Biochemist: How does a nanobody grip a patch where arginines, acidic side chains and aromatic rings lie side by side? That is the problem posed by this bacterial DUF2442 domain-containing protein.

The target sequence is: MKIAQVTPRKDYSLLVVSEDGRSGAFDVRPYLTSPAFRALEDWNEFSRVRNGGYFIEWRCGADLCADTVEARWT

The starting nanobody is: EVQLVESGGGVVQPGGSLRLSCAASGFTSSIGSMYWYRQAAGIERELIASISSSGNTHYADSVKGRFTISRDNSENTMYLQMNSLRAEDTGLYYCVKLDFDDDYEDPNAYVWGQGTLVTVSS

Folding the sequences together gives this model.
């Protein structure tokens, strides 16, 4: 899946739109307990999410594979 | 100021191998994800391989099984190992990095290297 758009939400979910037009919400909260994602508990860090095409990434070094998003988004 | 410098391009016979390097410098935040694009004459740029800061990789179908992207974070360098090269792999290969801090008007801003030329011919 190639990602067209990522929008952060205050409930720590991401609204994701794929290039083929599908969309869904992906809950990041289960990941915040891991060391790589812990910095995202700060809204200022979470909200600065970037679209890497085949993965979603943050400045702190956390990333999510687009296939993981596709498998779990609702 | 972020700069990306590619090297390792050249002329090689079909079936041969090349290893491209991309040295990153001048960054003030985490290095982040890095990408290889290629451009053949008359064709738009194609994303062929990407590697995230955590080491996750993605490959275009046209290069899967033949190309391997890797990185050395201690030297801030990314590599592309190209095996079983074909004539259609000929093109200009660009190292690319997402810019997290600089372009408030373009959230998808990228930093591009100058490119290194790969020619596959007998």
């Amino acid at each position: 899946m190639k990602i067209a758009q990522v929008t952060p939400r205050k409930d720590y979910s991401l609204l994701v739109v794929s290039e083929d037009g599908r969309s869904g919400a992906f809950d990041v909260r289960p990941y915040l307990t891991s060391p790589a994602f812990r910095a995202l508990e700060d809204w200022n860090e979470f909200s600065r999410v970037r679209n890497g095409g085949y993965f979603i990434e943050w400045r702190c070094g956390a990333d999510l594979c687009a296939d993981t998003v596709e498998a779990r988004w609702t | 100021e972020v700069q990306l410098v590619e090297s390792g391009g050249g002329v090689v016979q079909p079936g041969g191998s090349l290893r491209l390097s991309c040295a990153a410098s001048g960054f003030t935040s985490s290095i982040g994800s890095m990408y290889w694009y290629r451009q053949a004459a008359g064709i738009e740029r194609e994303l062929i391989a990407s590697i995230s800061s955590s080491g996750n990789t993605h490959y275009a179908d046209s290069v899967k099984g033949r190309f391997t992207i890797s990185r050395d974070n201690s030297e801030n360098t990314m590599y592309l190992q190209m095996n079983s090269l074909r004539a259609e792999d000929t093109g200009l290969y660009y190292c690319v990095k997402l810019d997290f801090d600089d372009d408030y008007e373009d959230p998808n801003a990228y930093v591009w290297g100058q490119g290194t030329l790969v020619t596959v011919s007998s």

Structural biologist: It has to complement both charges and repay polar groups for the water they lose. All structures and outcomes here are computed, with none measured. Numbering is sequential along each chain, not by an antibody scheme, and residues are the nanobody's unless I assign them to the target.

Biochemist: With that nanobody as the template, what does Y104D+E105P in CDR3 do?

Structural biologist: Predicted binding hardly moves. Neither original residue holds the target steadily, and their replacements only graze target Arg50. The template stays.

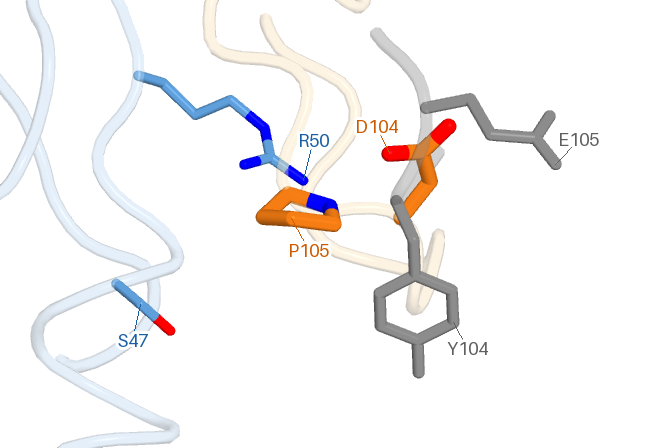
Y104D+E105P near target Ser47 and Arg50, with the old binder overlaid on the new pose, old side chains gray, new ones orange and target residues blue. In every panel, a dashed line is a polar contact in that particular model; some don't hold up in repeat predictions, and the text doesn't count them.

Biochemist: And S33G+S52T, in CDR1 and CDR2?

Structural biologist: It is computed to be neutral. Gly33 keeps the backbone hydrogen bond to target Glu57 but loses serine's side-chain bond. Thr52 still lies against target Phe55, while its hydrogen bond to target Asp63 gives way to packing.

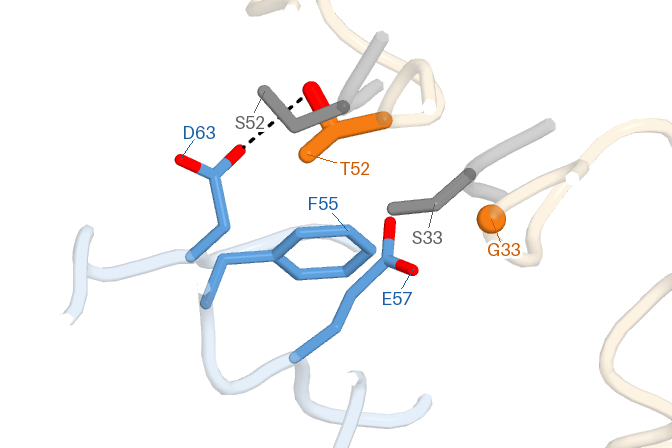
S33G+S52T beside target Phe55, Glu57 and Asp63.

Biochemist: What about S33G+Y104D?

Structural biologist: The modelled interface improves greatly, and this becomes the template. Gly33 keeps its backbone bond to target Glu57, which now bonds to Ser53 instead of Tyr35. Pro107 gains a backbone bond with target Asn51, while Asp104 has no steady partner. Glycine may let its neighbors settle differently, but both changes also occur in the neutral variants, so neither earns sole credit.

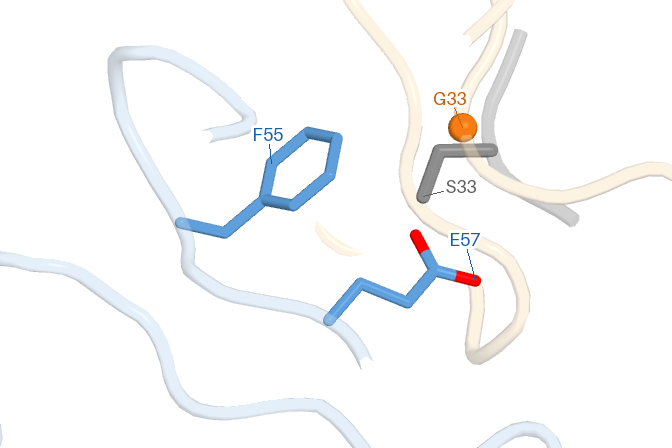
S33G beside target Phe55 and Glu57.

Biochemist: How does S30T+P107G fare?

Structural biologist: Predicted stability is about the same. Position 30 loses its hydrogen bond to the backbone of target Arg59, and position 107 its bond to target Asn51. A new salt bridge from Asp101 to target Arg59 may compensate.

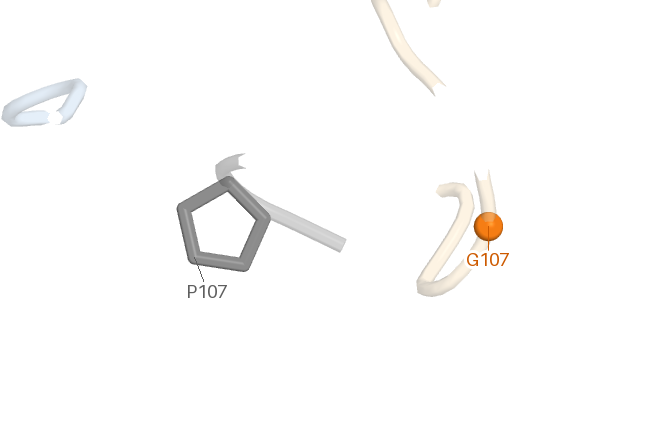
P107G, with the old binder overlaid on the new pose and no target residue close enough to draw.

Biochemist: And I31T alone, in CDR1?

Structural biologist: It is predicted to boost binding strongly and joins the template. Isoleucine has no lasting contact, whereas threonine hydrogen-bonds to the backbone of target Arg59 and nestles against target Arg59 and Gly61. Ser30 gives up its own bond to that backbone. A small polar residue seems better suited to this exposed main chain.

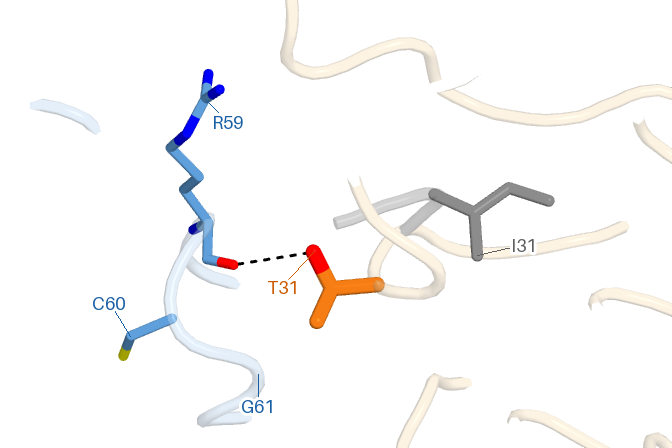
I31T beside target Arg59, Cys60 and Gly61.

Biochemist: What happens with S54P+Y110A, in CDR2 and CDR3?

Structural biologist: The modelled interface deteriorates sharply. Ser54 bonds to target Asp63 through both backbone and side chain, and proline has neither an amide hydrogen nor a hydroxyl to offer. Ala110 also loses tyrosine's bond to the backbone of target Asn51. Either loss could matter.

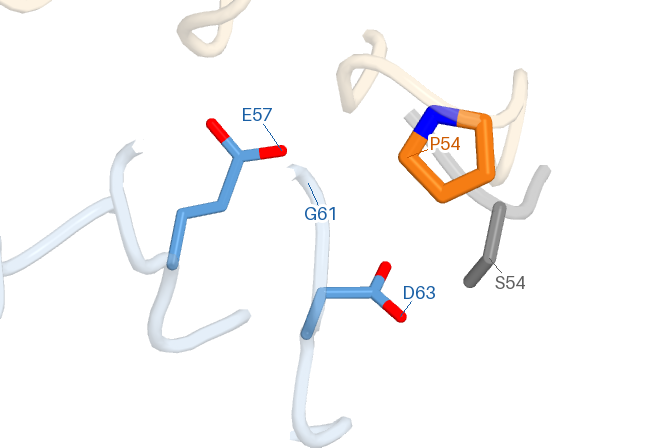
S54P beside target Glu57, Gly61 and Asp63.

Biochemist: What of G32R+D103P?

Structural biologist: It is computed to be highly unfavorable. Gly32 only brushes the target, while Arg32 bonds to the backbone of target Arg59, but Thr31 loses its bond there. Pro103 forfeits aspartate's salt bridges to target Arg48 and Arg59. Making the binder more positive near these arginines probably hurts.

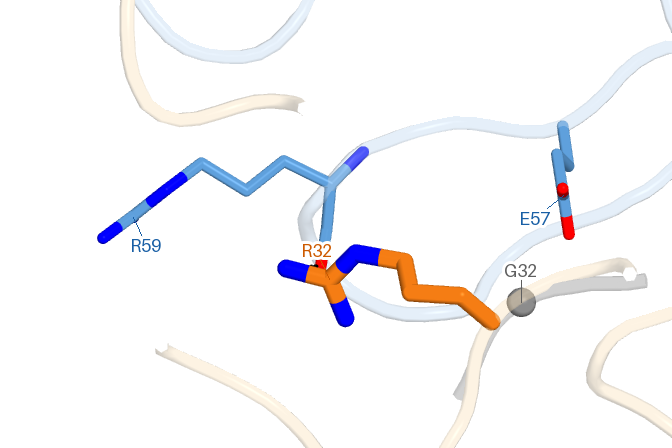
G32R beside target Glu57 and Arg59.

Biochemist: And N56R+H58W, both in CDR2?

Structural biologist: That is predicted to destabilize the complex considerably. Arg56 replaces asparagine's hydrogen bond to target Asp63 with a salt bridge, and Trp58 rests on target Tyr54 as histidine does. Ser53 trades its backbone bond to target Asp63 for a bond to target Glu57. These contacts don't readily explain so large a drop.

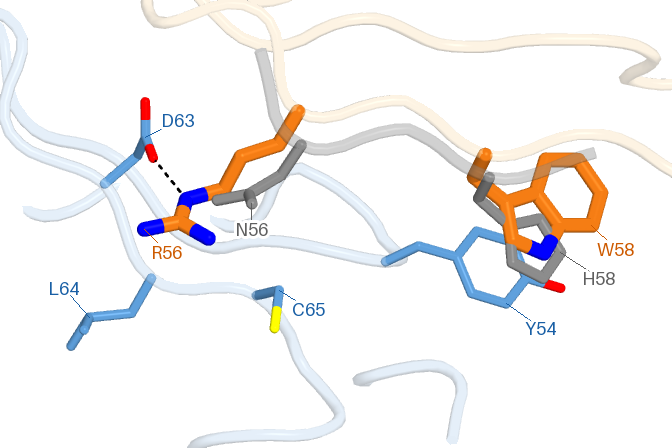
N56R+H58W beside target Tyr54, Asp63 and Cys65.

Biochemist: What does D104E do?

Structural biologist: It leaves predicted binding essentially unchanged. Aspartate only skims target Arg50, and glutamate keeps the charge without finding a steady partner.

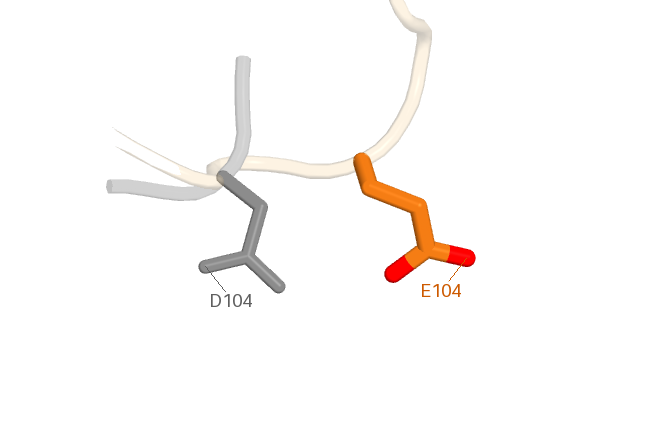
D104E, with the old binder overlaid on the new pose and no target residue within drawing range.

Biochemist: How about L98R+F100W, in CDR3?

Structural biologist: This variant is predicted to stabilize the complex and becomes the template. Leu98 simply lies against target Arg50 and Glu57. Arg98 forms a salt bridge with that glutamate and bonds to the backbone of target Asn51, though it sits near the like charge of target Arg50. Trp100 covers the same patch as phenylalanine, target Arg50, Glu57, Trp58 and Arg59, but loses a backbone bond to the last. The gain belongs to the pair.

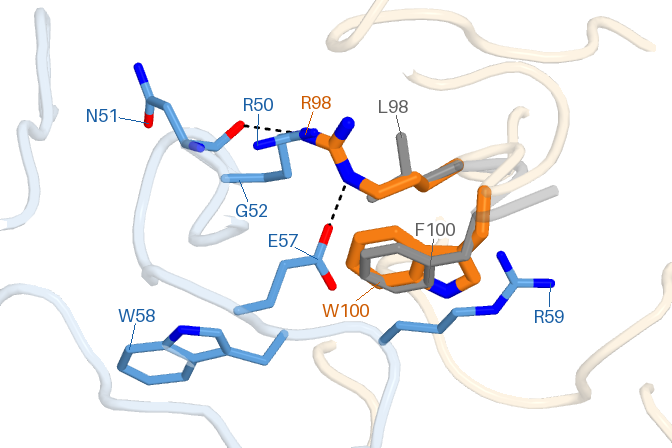
L98R+F100W beside target Arg50, Asn51, Glu57, Trp58 and Arg59.

Biochemist: And W100Y?

Structural biologist: The modelled interface holds level, so Trp100 stays. Tyrosine covers the same residues and adds hydrogen bonds to target Glu57 and Arg59, while Thr28 loses its bond to that arginine. Either ring appears to serve.

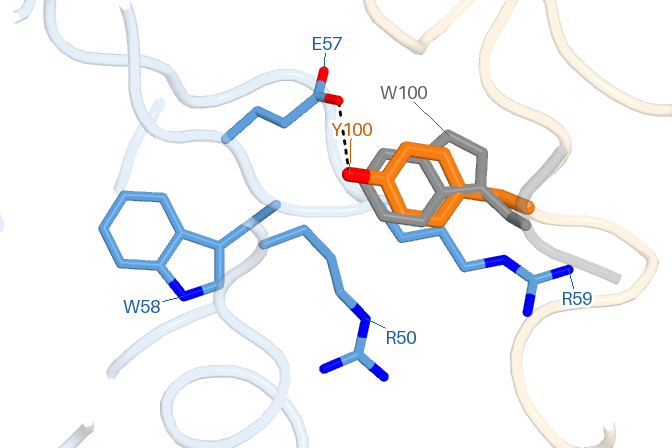
W100Y beside target Arg50, Glu57, Trp58 and Arg59.

Biochemist: What comes of S29Q+G33M, in CDR1?

Structural biologist: It is predicted to diminish binding substantially. Gln29 makes fuller contact with target Arg59, and Met33 adds packing against target Phe55 and Glu57. However, Tyr35 loses its packing on target Gly52 and Phe55, suggesting that methionine crowds it.

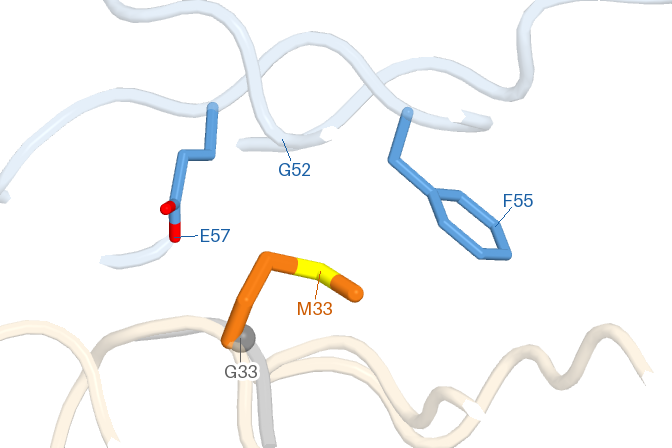
G33M beside target Gly52, Phe55 and Glu57.

Biochemist: And G33E+D101L?

Structural biologist: The pair is computed to be very unfavorable. Glu33 brings negative charge next to target Glu57, and Tyr35 loses its hold on target Gly52. Leu101 also gives up the salt bridge to target Arg59. Crowding, repulsion and lost attraction may all contribute.

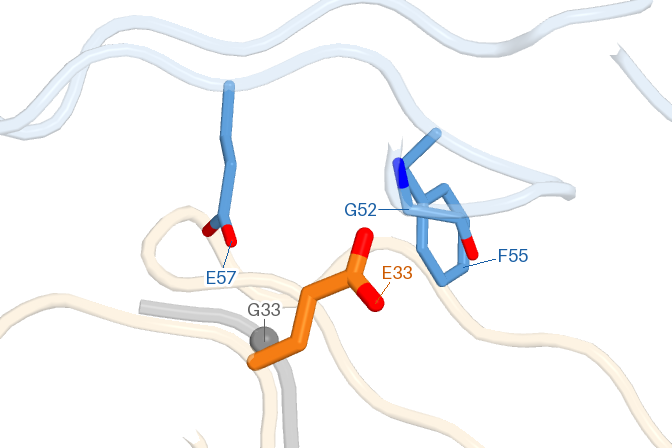
G33E beside target Gly52, Phe55 and Glu57.

Biochemist: Where does W100D+D103Y land?

Structural biologist: The modelled interface deteriorates. Asp100 gains a salt bridge to target Arg50 but loses much of the ring's broad packing. Tyr103 touches target Arg48 and Arg50 without aspartate's salt bridges to them. The acid and the ring apparently cannot trade places.

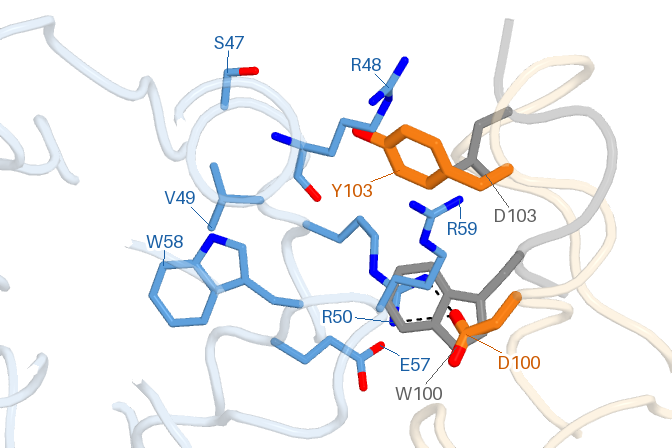
W100D+D103Y beside target Arg48, Arg50, Trp58 and Arg59.

Biochemist: What about R98L+D99V?

Structural biologist: It is predicted to destabilize the complex markedly. Leu98 retains packing but loses the salt bridge to target Glu57 and the bond to target Asn51. Position 99 scarcely meets the target either way, so losing arginine is the likelier cause, although valine could alter the loop.

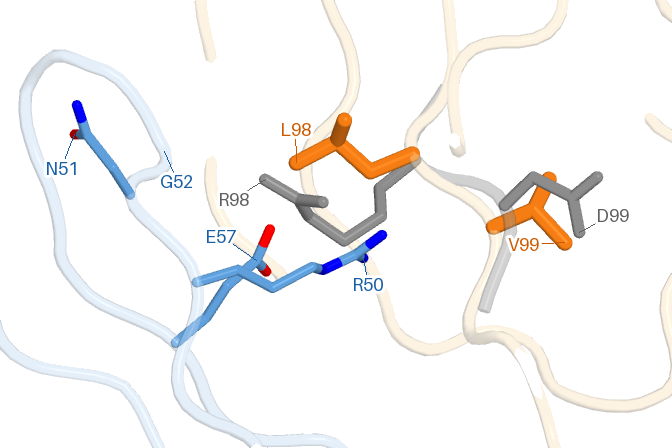
R98L+D99V beside target Arg50, Asn51 and Glu57.

Biochemist: And S52V+S53H, in CDR2?

Structural biologist: This is predicted to diminish binding. Val52 keeps serine's packing but cannot replace its hydrogen bond to target Asp63. His53 only grazes target Gly61, and positions 53 and 54 both lose their backbone bonds to target Asp63. That carboxylate seems to prefer a snug loop of small donors.

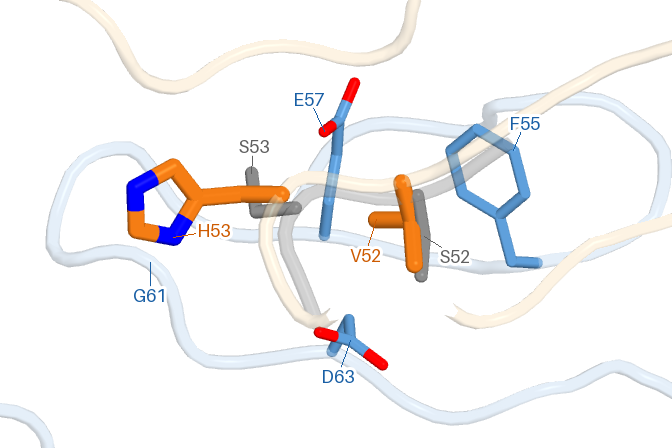
S52V+S53H beside target Phe55, Gly61 and Asp63.

Biochemist: How does G32Y+S52W do?

Structural biologist: It is computed to be strongly unfavorable. The binder cannot be placed reliably, so there are no new contacts to interpret. Large rings may not fit where Gly32 brushes target Glu57 and Ser52 bonds to target Asp63, but that is conjecture.

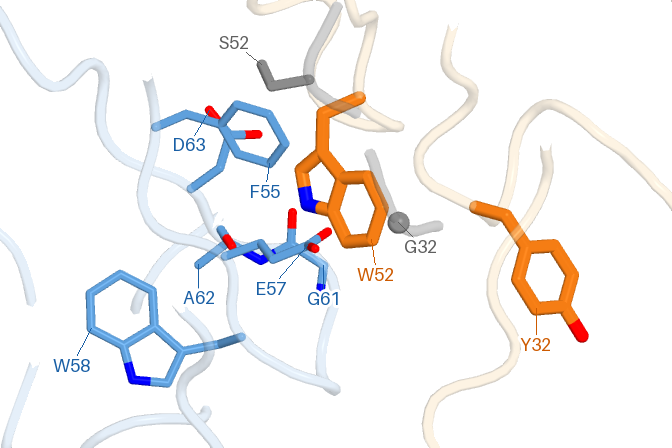
G32Y+S52W with target Phe55, Glu57, Trp58 and Asp63.

Biochemist: What does H58W+P107Y give?

Structural biologist: No appreciable shift in predicted binding. Trp58 keeps the contact with target Tyr54, while Tyr107 loses proline's contacts with target Arg50. Tryptophan's being tolerated here points toward Arg56 as the trouble in N56R+H58W, though the templates differ.

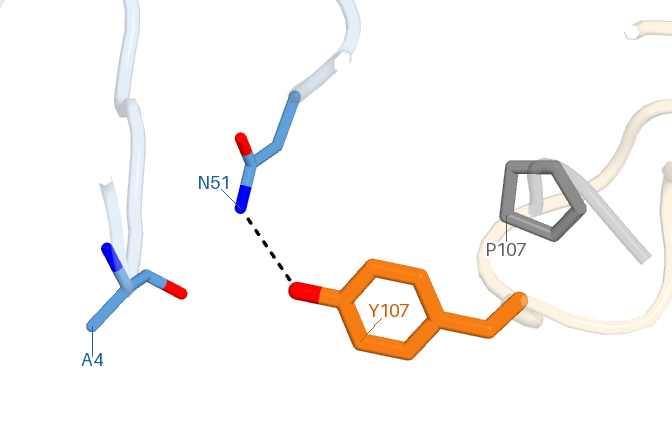
P107Y near target Ala4 and Asn51, with the old binder overlaid on the new pose.

Biochemist: And T31I+R98L?

Structural biologist: The modelled interface deteriorates greatly. Ile31 loses threonine's hold on target Arg59 and Gly61, and Leu98 loses the polar links to target Asn51 and Glu57. Their shares cannot be separated, but the result fits a preference for polar side chains at both positions.

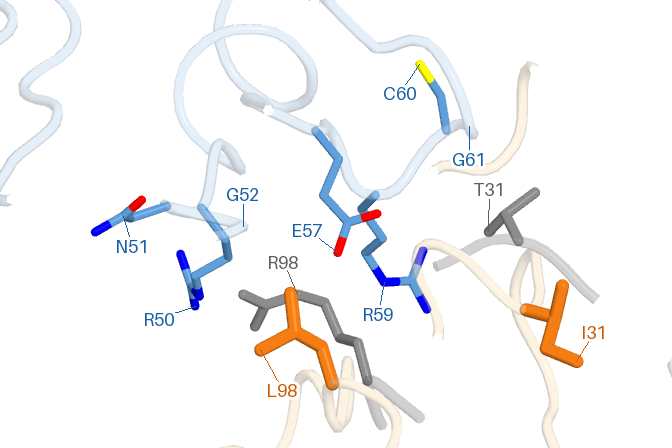
T31I+R98L beside target Asn51, Glu57, Arg59 and Gly61.

Biochemist: Which design comes out best overall?

Structural biologist: The template carrying I31T+S33G+L98R+F100W+Y104D. It is predicted to bind far better than the starting nanobody, and its interface is modelled with confidence.

Its sequence is: EVQLVESGGGVVQPGGSLRLSCAASGFTSSTGGMYWYRQAAGIERELIASISSSGNTHYADSVKGRFTISRDNSENTMYLQMNSLRAEDTGLYYCVKRDWDDDDEDPNAYVWGQGTLVTVSS

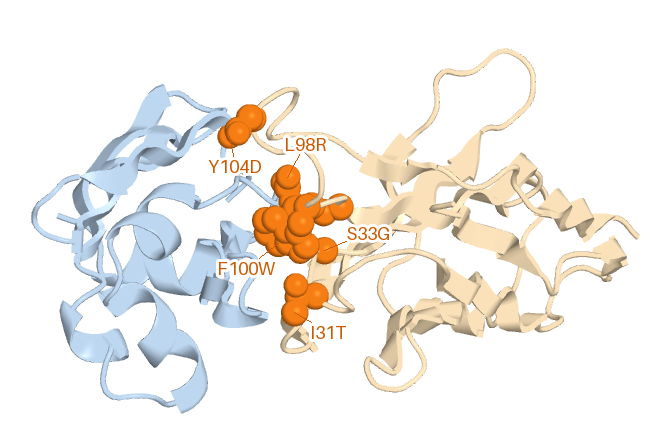
The whole final complex, with the target pale blue, the binder pale orange and side chains that differ from the start as orange spheres.

Biochemist: So what does this target want from a binder?

Structural biologist: In CDR1, the predictions favor threonine at 31 to bond with the backbone of target Arg59, and glycine at 33, which seems to leave room for Tyr35. In CDR2, they favor small hydrogen-bond donors, Ser52, Ser53, Ser54 and Asn56, around target Asp63, with a ring at 58 against target Tyr54.

In CDR3, they favor arginine at 98 for target Glu57, an aromatic side chain at 100, and acids at 101 and 103 facing the target's arginines. Asp104 also reaches target Arg48 in the final model, and Tyr110 bonds to the backbone of target Asn51. Position 107 appears tolerant.

The predictions argue against bulk at 32 and 33, large or nonpolar replacements around target Asp63, and removal of the acids at 101 and 103. Those warnings come from paired changes, so the blame on any single residue remains an inference.